# Minibinder replacements against an ODP domain-containing protein

The target was an ODP domain-containing protein from Nitrososphaeria.

Target sequence: MSTGRRKFKFIMTPHVHHWDSMMIFEETTKSLFTSDLFIQPGDNKPVSSDDLSESMVKLYQAVGIFASEQPVRQTVQRLARLKPEMVYPMHGSCFDSSMFPKYEDALMKNQFAFTNMLLGQKLEVS

Starting binder sequence: GMNIDVEVIVFEENGITVYRITVKLIVNGKPAEITFEVWKENGKPYYKVLKLTDLFEKIEGAEYSKDEKYPEVTVTFIPKDGYEFEVIQ

Co-folded model of the target and the binder:
């Protein structure tokens, strides 16, 4: 019997940020790989208990990779139901389940999408 | 550090949405790759393996979740005897 077998859940996350985006949940360790979701700038520690949610939101506001907040917010709520024990974004620090609510709250409460700029609306930088 | 990377190509064939998924990960310190396709026909899930690095015995099952708007696909990766995933650090 193989001791290394692992069950992977591939989660379709359309418009977070690509229309065909996908994330991975590994069911044994409850590890969530979120690609461009939850990324933060800088050379932070590989795993951090620091609240980097403000840095994350500022990065999204500056780079503008999300067309709309609603698909992101819906996706975060779907991911919360998996009860991940660790989250591994593509860039920045990984964080555990105790920190997940802080990153979720930041995405639920802040504006970071540039939908109006895609339609010729004025971009406001704060 | 250890990484897992996923790429997906979504296409339609005869009115059926097909997900072609490539996963790159580390098994016993070595890079490994799996490419497979998953789809549904008449509510029933199917899969086909396109590429499987020599470190794997097989993959099992492709099961869609009940969430029809945002489907989740669960697949079991089975390495050869004596190999273990190093996906999570």
């Amino acid at each position: 019997m193989s001791t290394g077998r692992r069950k992977f859940k591939f989660i379709m996350t359309p418009h977070v940020h690509h229309w065909d985006s996908m994330m991975i949940f590994e069911e044994t360790t409850k590890s969530l790989f979120t690609s461009d979701l939850f990324i933060q700038p800088g050379d932070n520690k590989p795993v951090s208990s620091d609240d980097l949610s403000e840095s994350m939101v500022k990065l999204y506001q500056a780079v503008g990779i999300f067309a709309s907040e609603q698909p992101v917010r819906q996706t975060v709520q779907r991911l919360a139901r998996l009860k991940p024990e660790m989250v591994y974004p593509m860039h920045g620090s990984c964080f555990d389940s105790s920190m997940f609510p802080k990153y979720e709250d930041a995405l639920m409460k802040n504006q970071f999408a540039f939908t109006n700029m895609l339609l010729g609306q004025k971009l406001e930088v704060s | 550090g250890m990484n897992i990377d996923v790429e997906v190509i979504v296409f339609e064939e005869n009115g059926i949405t097909v997900y072609r998924i490539t996963v790159k990960l580390i098994v016993n310190g070595k890079p490994a790759e799996i490419t497979f396709e998953v789809w549904k026909e008449n509510g029933k899930p199917y899969y086909k393996v396109l590429k499987l690095t020599d470190l794997f015995e097989k993959i099992e099952g492709a099961e869609y979740s009940k969430d029809e708007k945002y489907p989740e696909v669960t697949v079991t990766f089975i390495p050869k005897d004596g190999y273990e995933f190093e996906v999570i650090q």

The structures described here, along with every gain, loss or lack of change in binding, are computational estimates rather than measurements.

## Candidate 1: Glu60 to Val

Replacing binder Glu60 with Val gave weaker predicted binding than the parent (the best design so far, here the starting one). Glu60, on the binder's fifth strand, had formed a salt bridge with Arg5 in a target loop. Valine cannot pair with that positive charge, which may explain why the candidate had no reliable binding pose. Glu60 was kept.

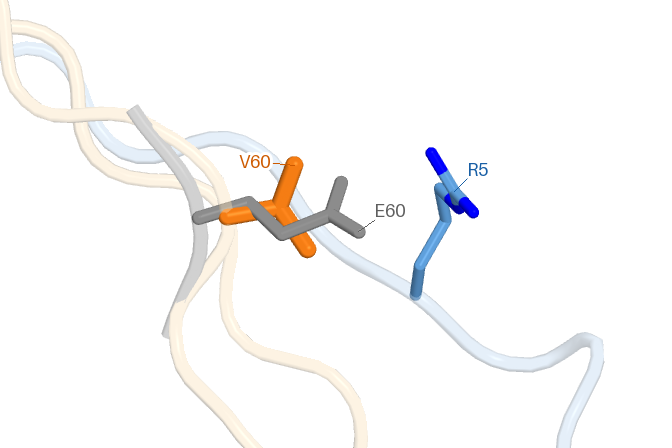
Glu60 to Val beside target Arg5, with the old side chain in gray, the new one in orange and target residues in blue. The close-ups each come from a single predicted structure, whose polar contacts are dashed; the text counts only contacts that most of the models share.

## Candidate 2: Pro71 to Ser

The Pro71 to Ser candidate came out behind in the prediction. Pro71, in the loop leading into the binder's sixth strand, had packed against target Met12 and shared a backbone hydrogen bond with it. The serine version could not be placed on the target with confidence. Serine can make the same backbone bond, so the loss more likely involved proline's rigid, nonpolar ring. The replacement was dropped.

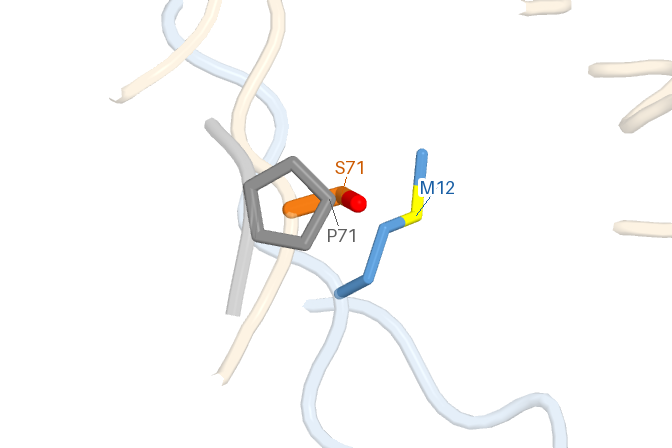
Pro71 to Ser, shown with target Met12.

## Candidate 3: Val8 to Ala and Tyr70 to Met

With Val8 changed to Ala and Tyr70 to Met, predicted binding was about the same. On the binder's first strand, Val8 had rested against target Asp20 and Met22, which alanine only grazed. In its loop, Tyr70 had packed against target Pro14 and Arg78 and hydrogen-bonded to target Gln74. Methionine kept only the Arg78 packing but added a backbone hydrogen bond to that residue, and binder Glu72 also settled against it. Gains and losses may have cancelled, and neither replacement was kept.

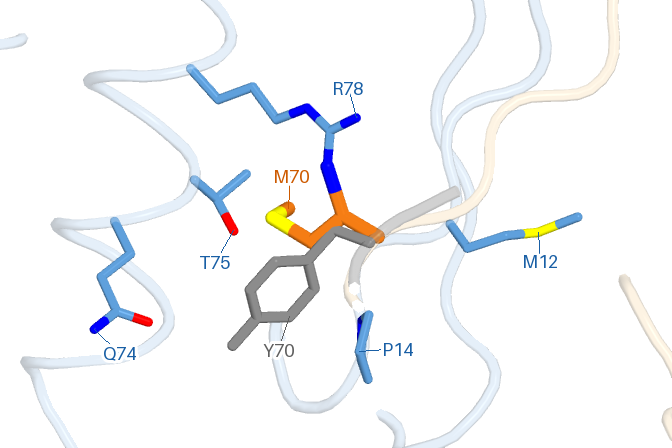
Tyr70 to Met among target Met12, Pro14, Gln74, Thr75 and Arg78.

## Candidate 4: Ile88 to Val and Gln89 to Arg

Changing Ile88 to Val and Gln89 to Arg left the candidate roughly level with the parent in silico. At the binder's C-terminus, Ile88 had packed against target Tyr88 and Gln89 had brushed it. Neither new residue held a steady contact. Elsewhere, binder Val10 gained packing with target Asp20, while binder Ile4 and Val6 lost theirs with target Ile24 and Phe10, respectively. The tail's contacts seemed dispensable, and the parent stood.

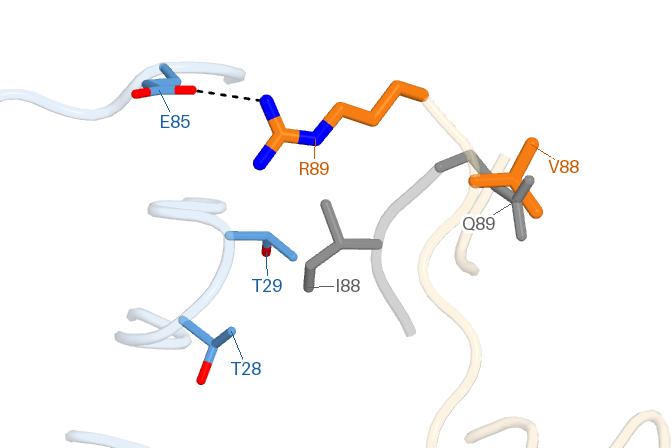
Ile88 to Val and Gln89 to Arg near target Thr28, Thr29 and Glu85, with the old binder superimposed on the new pose.

## Candidate 5: Phe77 to His

The binder with Phe77 replaced by His was predicted to bind more weakly. Phe77, on the sixth strand, had shared a backbone hydrogen bond with target Arg6 and laid its ring against target Phe8 and Phe10. With histidine, no dependable pose emerged. Its smaller, more polar ring was probably a poor match for this hydrophobic patch, and Phe77 stayed.

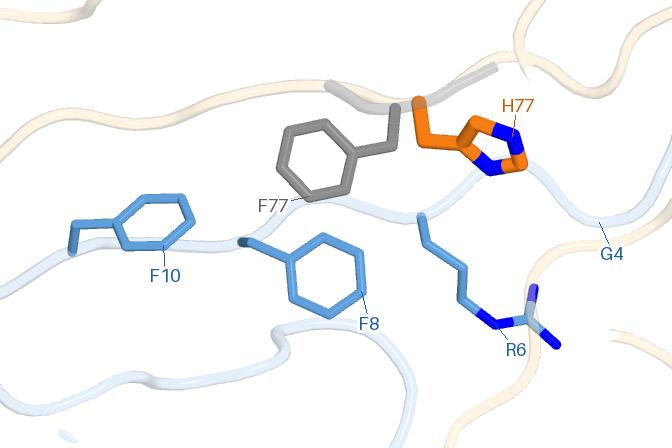
Phe77 to His with target Gly4, Arg6, Phe8 and Phe10.

## Candidate 6: Val73 to Ala

Val73 to Ala underperformed the parent in silico. Val73 had joined the binder's sixth strand to target Phe10 through a backbone hydrogen bond, and the alanine version had no trustworthy pose. That bond needs no particular side chain, but β-branched residues favor the extended strand shape more than alanine does. The replacement may therefore have loosened the pairing strand, and it was set aside.

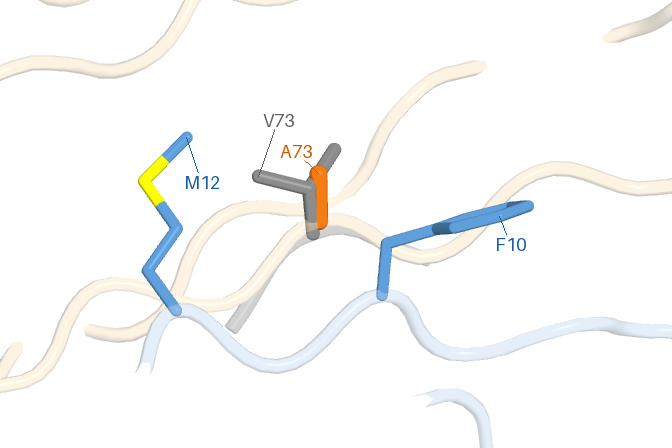
Val73 to Ala next to target Phe10 and Met12.

## Candidate 7: Val73 to Ile and Val87 to Glu

Together, Val73 to Ile and Val87 to Glu made predicted binding much stronger. Ile73 kept valine's backbone hydrogen bond with target Phe10. In the C-terminal loop, Val87 had grazed target Phe33, whereas Glu87 lightly touched target Arg6.

These small contact changes did not explain so large a gain. Isoleucine, branched like valine but bulkier, may have supported the strand better, and glutamate may have suited the nearby positive charge. Neither could be credited alone, and both went into the new parent.

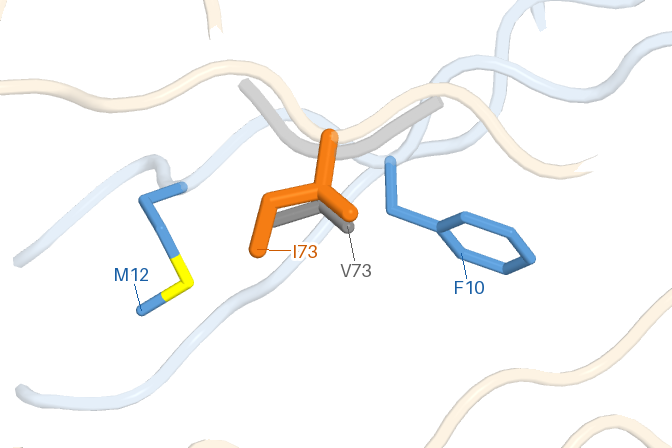
Val73 to Ile next to target Phe10 and Met12.

## Candidate 8: Glu86 to Asp

Shortening Glu86 to Asp put the candidate ahead in the prediction. Neither residue made a lasting contact with the target from this position in the binder's C-terminal loop, so the contacts offered no explanation. Aspartate keeps the negative charge and often suits turns, and it may have helped the loop's shape. This candidate became the parent.

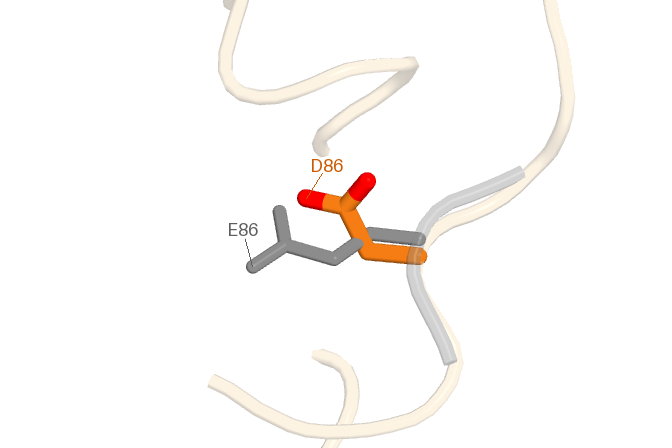
Glu86 to Asp, with no target residue near enough to be drawn.

## Candidate 9: Ile4 to Val

Predicted binding was weaker after Ile4 was replaced with Val. From the binder's N-terminal loop, isoleucine had reached a hydrophobic cluster of target Phe8, Ile24 and Phe33. Valine, one carbon smaller, packed only against Phe33. The extra reach appeared to matter, and Ile4 was retained.

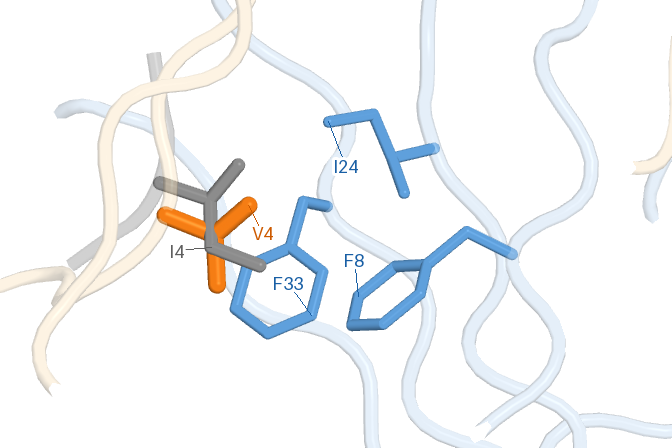
Ile4 to Val against target Phe8, Ile24 and Phe33.

## Candidate 10: Phe36 to Tyr

The Phe36 to Tyr candidate fell far behind in the prediction. Phe36, on the binder's third strand, had packed against target Phe10, and with tyrosine the binder's position became uncertain. Tyrosine differs only by a hydroxyl group, which suggested a closely fitted, nonpolar site with no room or hydrogen-bond partner for it. The parent was unchanged.

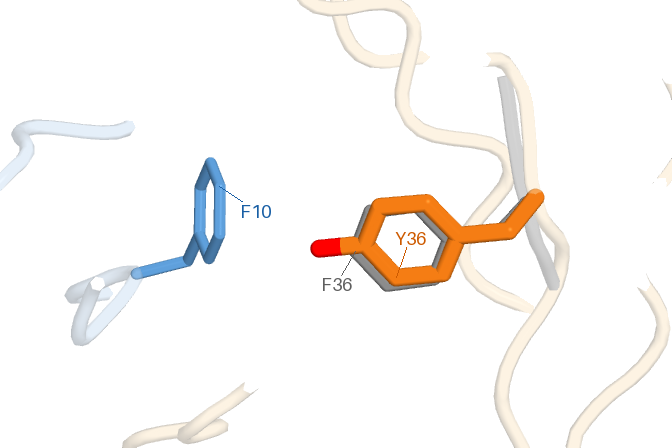
Phe36 to Tyr beside target Phe10.

## Candidate 11: Tyr19 to Gln

With Tyr19 changed to Gln, the binder was predicted to bind much more weakly. Tyr19, on the second strand, had packed against target Met12. No convincing pose was found with glutamine. Methionine sits well against aromatic rings, and a flexible polar amide probably could not supply the same surface or support the binder's sheet as well. Tyr19 stayed.

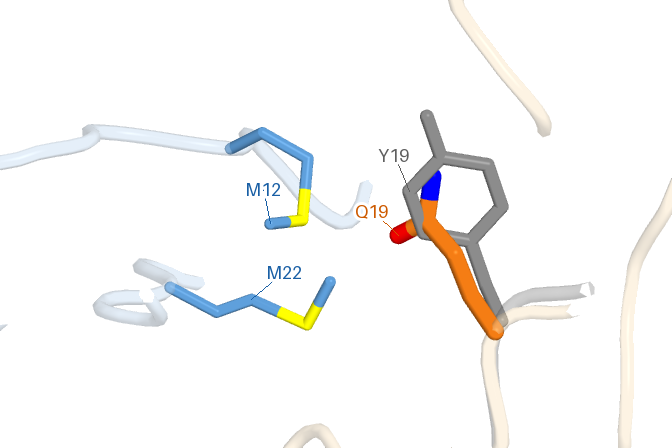
Tyr19 to Gln near target Met12 and Met22, with the variant overlaid on the earlier design's pose.

## Candidate 12: Val10 to Ile

Val10 to Ile made no appreciable difference to predicted binding. In the parent, this first-strand valine only skimmed target Met12. Isoleucine also reached target Trp19 and Asp20, but all these contacts were slight. The added carbon apparently found no pocket to fill, and the replacement was not carried forward.

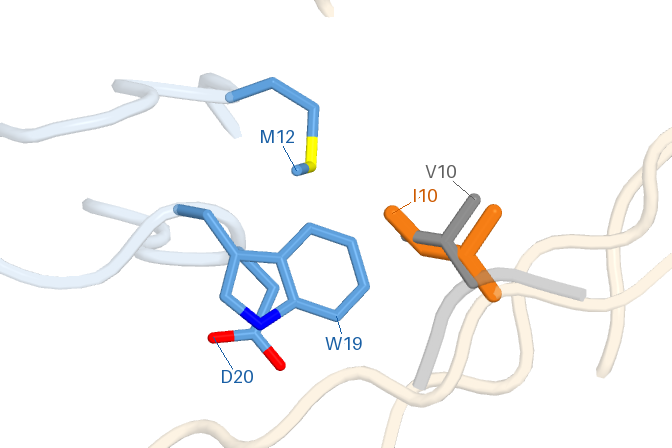
Val10 to Ile with target Met12, Trp19 and Asp20.

## Candidate 13: Thr74 to Tyr

Replacing Thr74 with Tyr made the candidate underperform by a wide margin in silico. On the sixth strand, threonine had packed against target Lys7. Tyrosine kept that contact and added packing and a hydrogen bond with target Lys9. However, binder Pro71 lost its backbone hydrogen bond with target Met12, and binder Glu72 lost its packing against target Ile11 and its salt bridge with target Arg78. The large ring seemed to gain local contacts at the cost of unseating that end of the strand. Thr74 was kept.

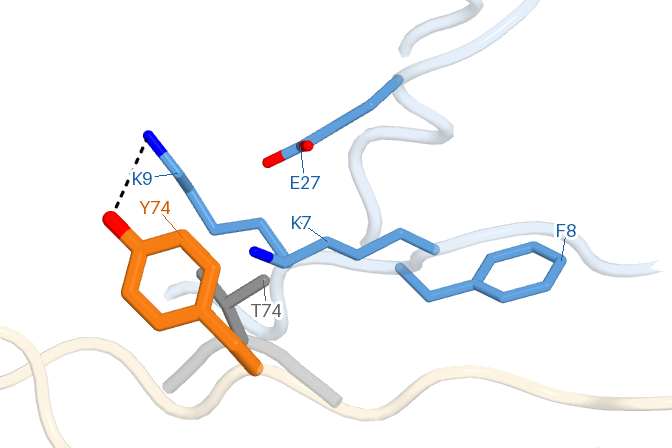
Thr74 to Tyr among target Lys7, Phe8, Lys9 and Glu27.

## Candidate 14: Phe77 to Leu

Predicted binding was far weaker with Phe77 replaced by Leu. The parent's ring packing against target Phe8 and Phe10 and its backbone bond to target Arg6 gave way to an unreliable pose. Leucine is hydrophobic and histidine is aromatic, yet neither had substituted successfully. The site seemed to need a large, flat, nonpolar ring, and phenylalanine remained.

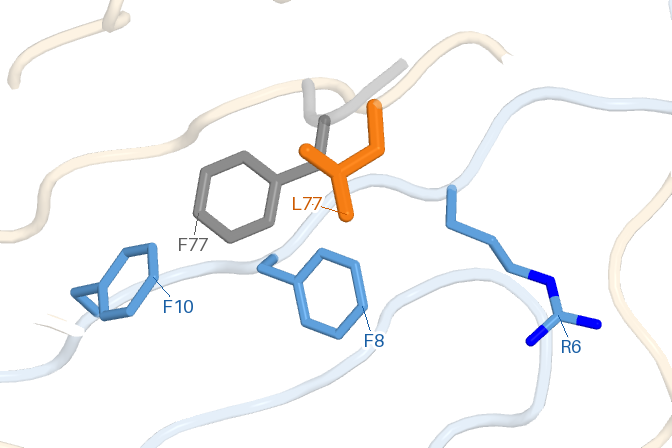
Phe77 to Leu with target Arg6, Phe8 and Phe10.

## Candidate 15: Val6 to Ala

The Val6 to Ala candidate was predicted to bind more tightly. On the binder's first strand, valine had packed against target Phe10, Met22 and Ile24, of which alanine kept only Ile24. Meanwhile, binder Thr76 gained packing against target Lys7, and binder Ile88 against target Glu26. The smaller side chain may have let the binder settle more comfortably as a whole. This candidate became the parent.

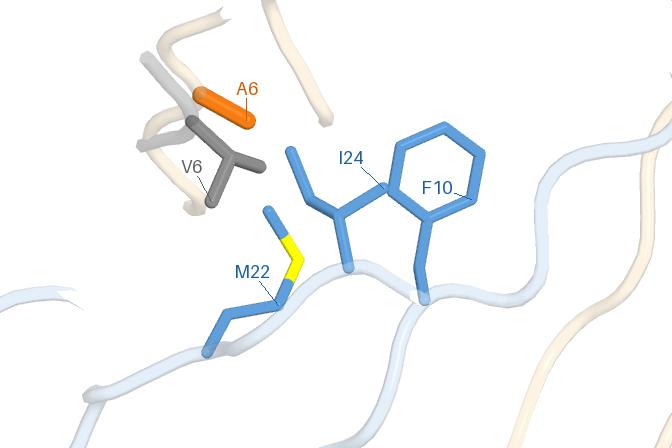
Val6 to Ala facing target Phe10, Met22 and Ile24.

## Candidate 16: Asp5 to Glu and Ile9 to Val

Asp5 to Glu combined with Ile9 to Val left predicted binding essentially unchanged. Both positions lay on the binder's first strand. Asp5 had only brushed target Ile24, and Glu5 made no steady contact, nor did either residue at position 9. Conservative replacements at such peripheral sites probably had little to disturb. Neither was adopted.

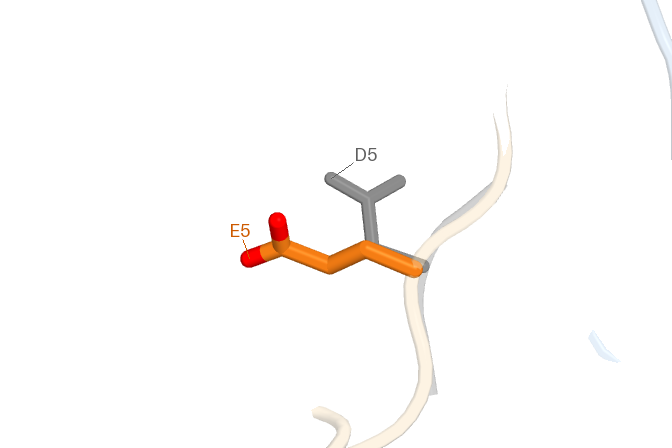
Asp5 to Glu, with no target residue within drawing range.

## Candidate 17: Leu25 to Gln

Leu25 to Gln came out well behind the parent in the prediction. Both residues made only glancing contact with target Phe8 from the binder's second strand, and binder Ile88 lost its packing against target Glu26. Those differences hardly accounted for the size of the drop. A polar amide may have upset the binder's own hydrophobic packing beside the interface. Leu25 was retained.

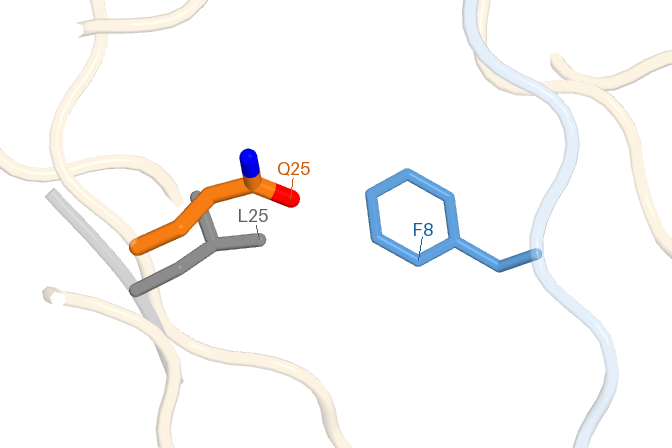
Leu25 to Gln near target Phe8.

## Candidate 18: Phe36 to Leu and Pro71 to Glu

The candidate carrying Phe36 to Leu and Pro71 to Glu was predicted to bind far more weakly. Leu36 lost the packing that phenylalanine had made against target Phe10. Glu71 preserved proline's backbone hydrogen bond and packing with target Met12, and binder Ile73 also came to rest on that methionine. Binder Tyr70 lost a backbone hydrogen bond to target Arg78, and binder Ile88 lost contact with target Thr29.

The missing aromatic contact and a less rigid loop were both plausible causes, since earlier replacements at each position had also lowered predicted binding. Their effects could not be separated, and both were dropped.

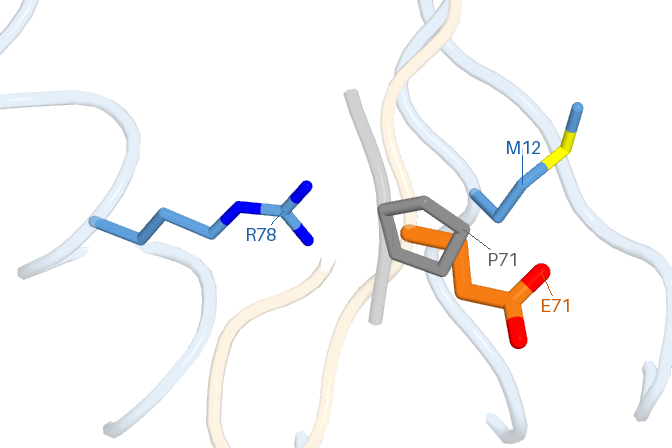
Pro71 to Glu with target Met12 and Arg78.

## Candidate 19: Gln89 to Ser

With Gln89 replaced by Ser, the candidate performed on a par with the parent in silico. The terminal glutamine had grazed target Thr29, while serine grazed target Tyr88. Binder Ile88 shifted from target Thr29 to target Phe33 and Tyr88. The tail again seemed able to trade contacts with little consequence, and the parent stood.

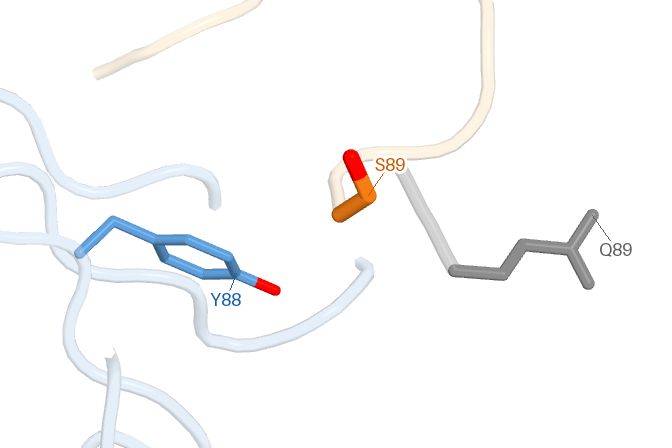
Gln89 to Ser near target Tyr88, with the old binder superimposed on the new pose.

## The final design

The best design overall was candidate 15, which carried Val6 to Ala, Val73 to Ile, Glu86 to Asp and Val87 to Glu. Its predicted binding was far stronger than that of the starting binder, and its interface was modelled with confidence.

Final binder sequence: GMNIDAEVIVFEENGITVYRITVKLIVNGKPAEITFEVWKENGKPYYKVLKLTDLFEKIEGAEYSKDEKYPEITVTFIPKDGYEFDEIQ

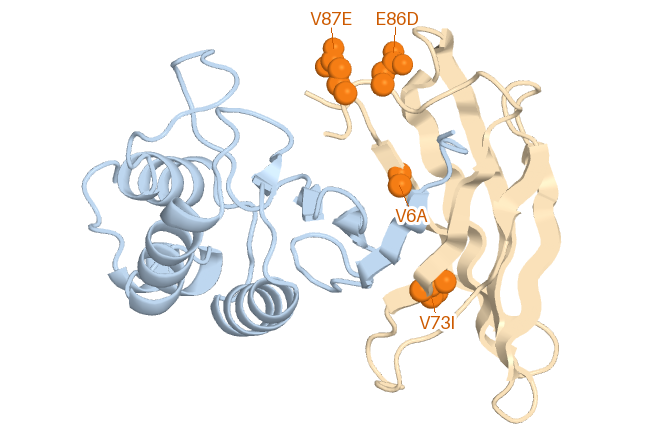
The whole final complex, with the target in pale blue, the binder in pale orange and the side chains that differ from the start as orange spheres.

## What this target wants from a binder

The predictions favored a binder that paired a strand with the target's own. Binder Pro71, Ile73, Val75 and Phe77 made backbone hydrogen bonds with target Met12, Phe10, Phe8 and Arg6, respectively. The preferred side chains along this stretch were proline at 71, a branched hydrophobic residue at 73 and compact threonine rather than tyrosine at 74.

Beside that strand, the predictions favored nonpolar cover for target Phe8, Phe10 and Met12. This meant phenylalanine at binder positions 36 and 77, an aromatic ring at 19, the full reach of isoleucine at 4 and hydrophobic leucine at 25. Position 6 did better with alanine than with valine.

Acidic binder residues met the target's basic ones. Glu60 paired with target Arg5, and its removal lowered predicted binding. Glu72 paired with target Lys9 and Arg78, though it was never replaced. Asp86 helped in the prediction without any steady contact, while Glu87 was tested only together with Ile73. The conservative changes at binder positions 5, 9 and 10 and the changes at 88 and 89 mattered little.

The predictions argued against adding polarity to the hydrophobic patch, swapping its phenylalanines for near relatives, and gaining side-chain contacts at the expense of the backbone pairing.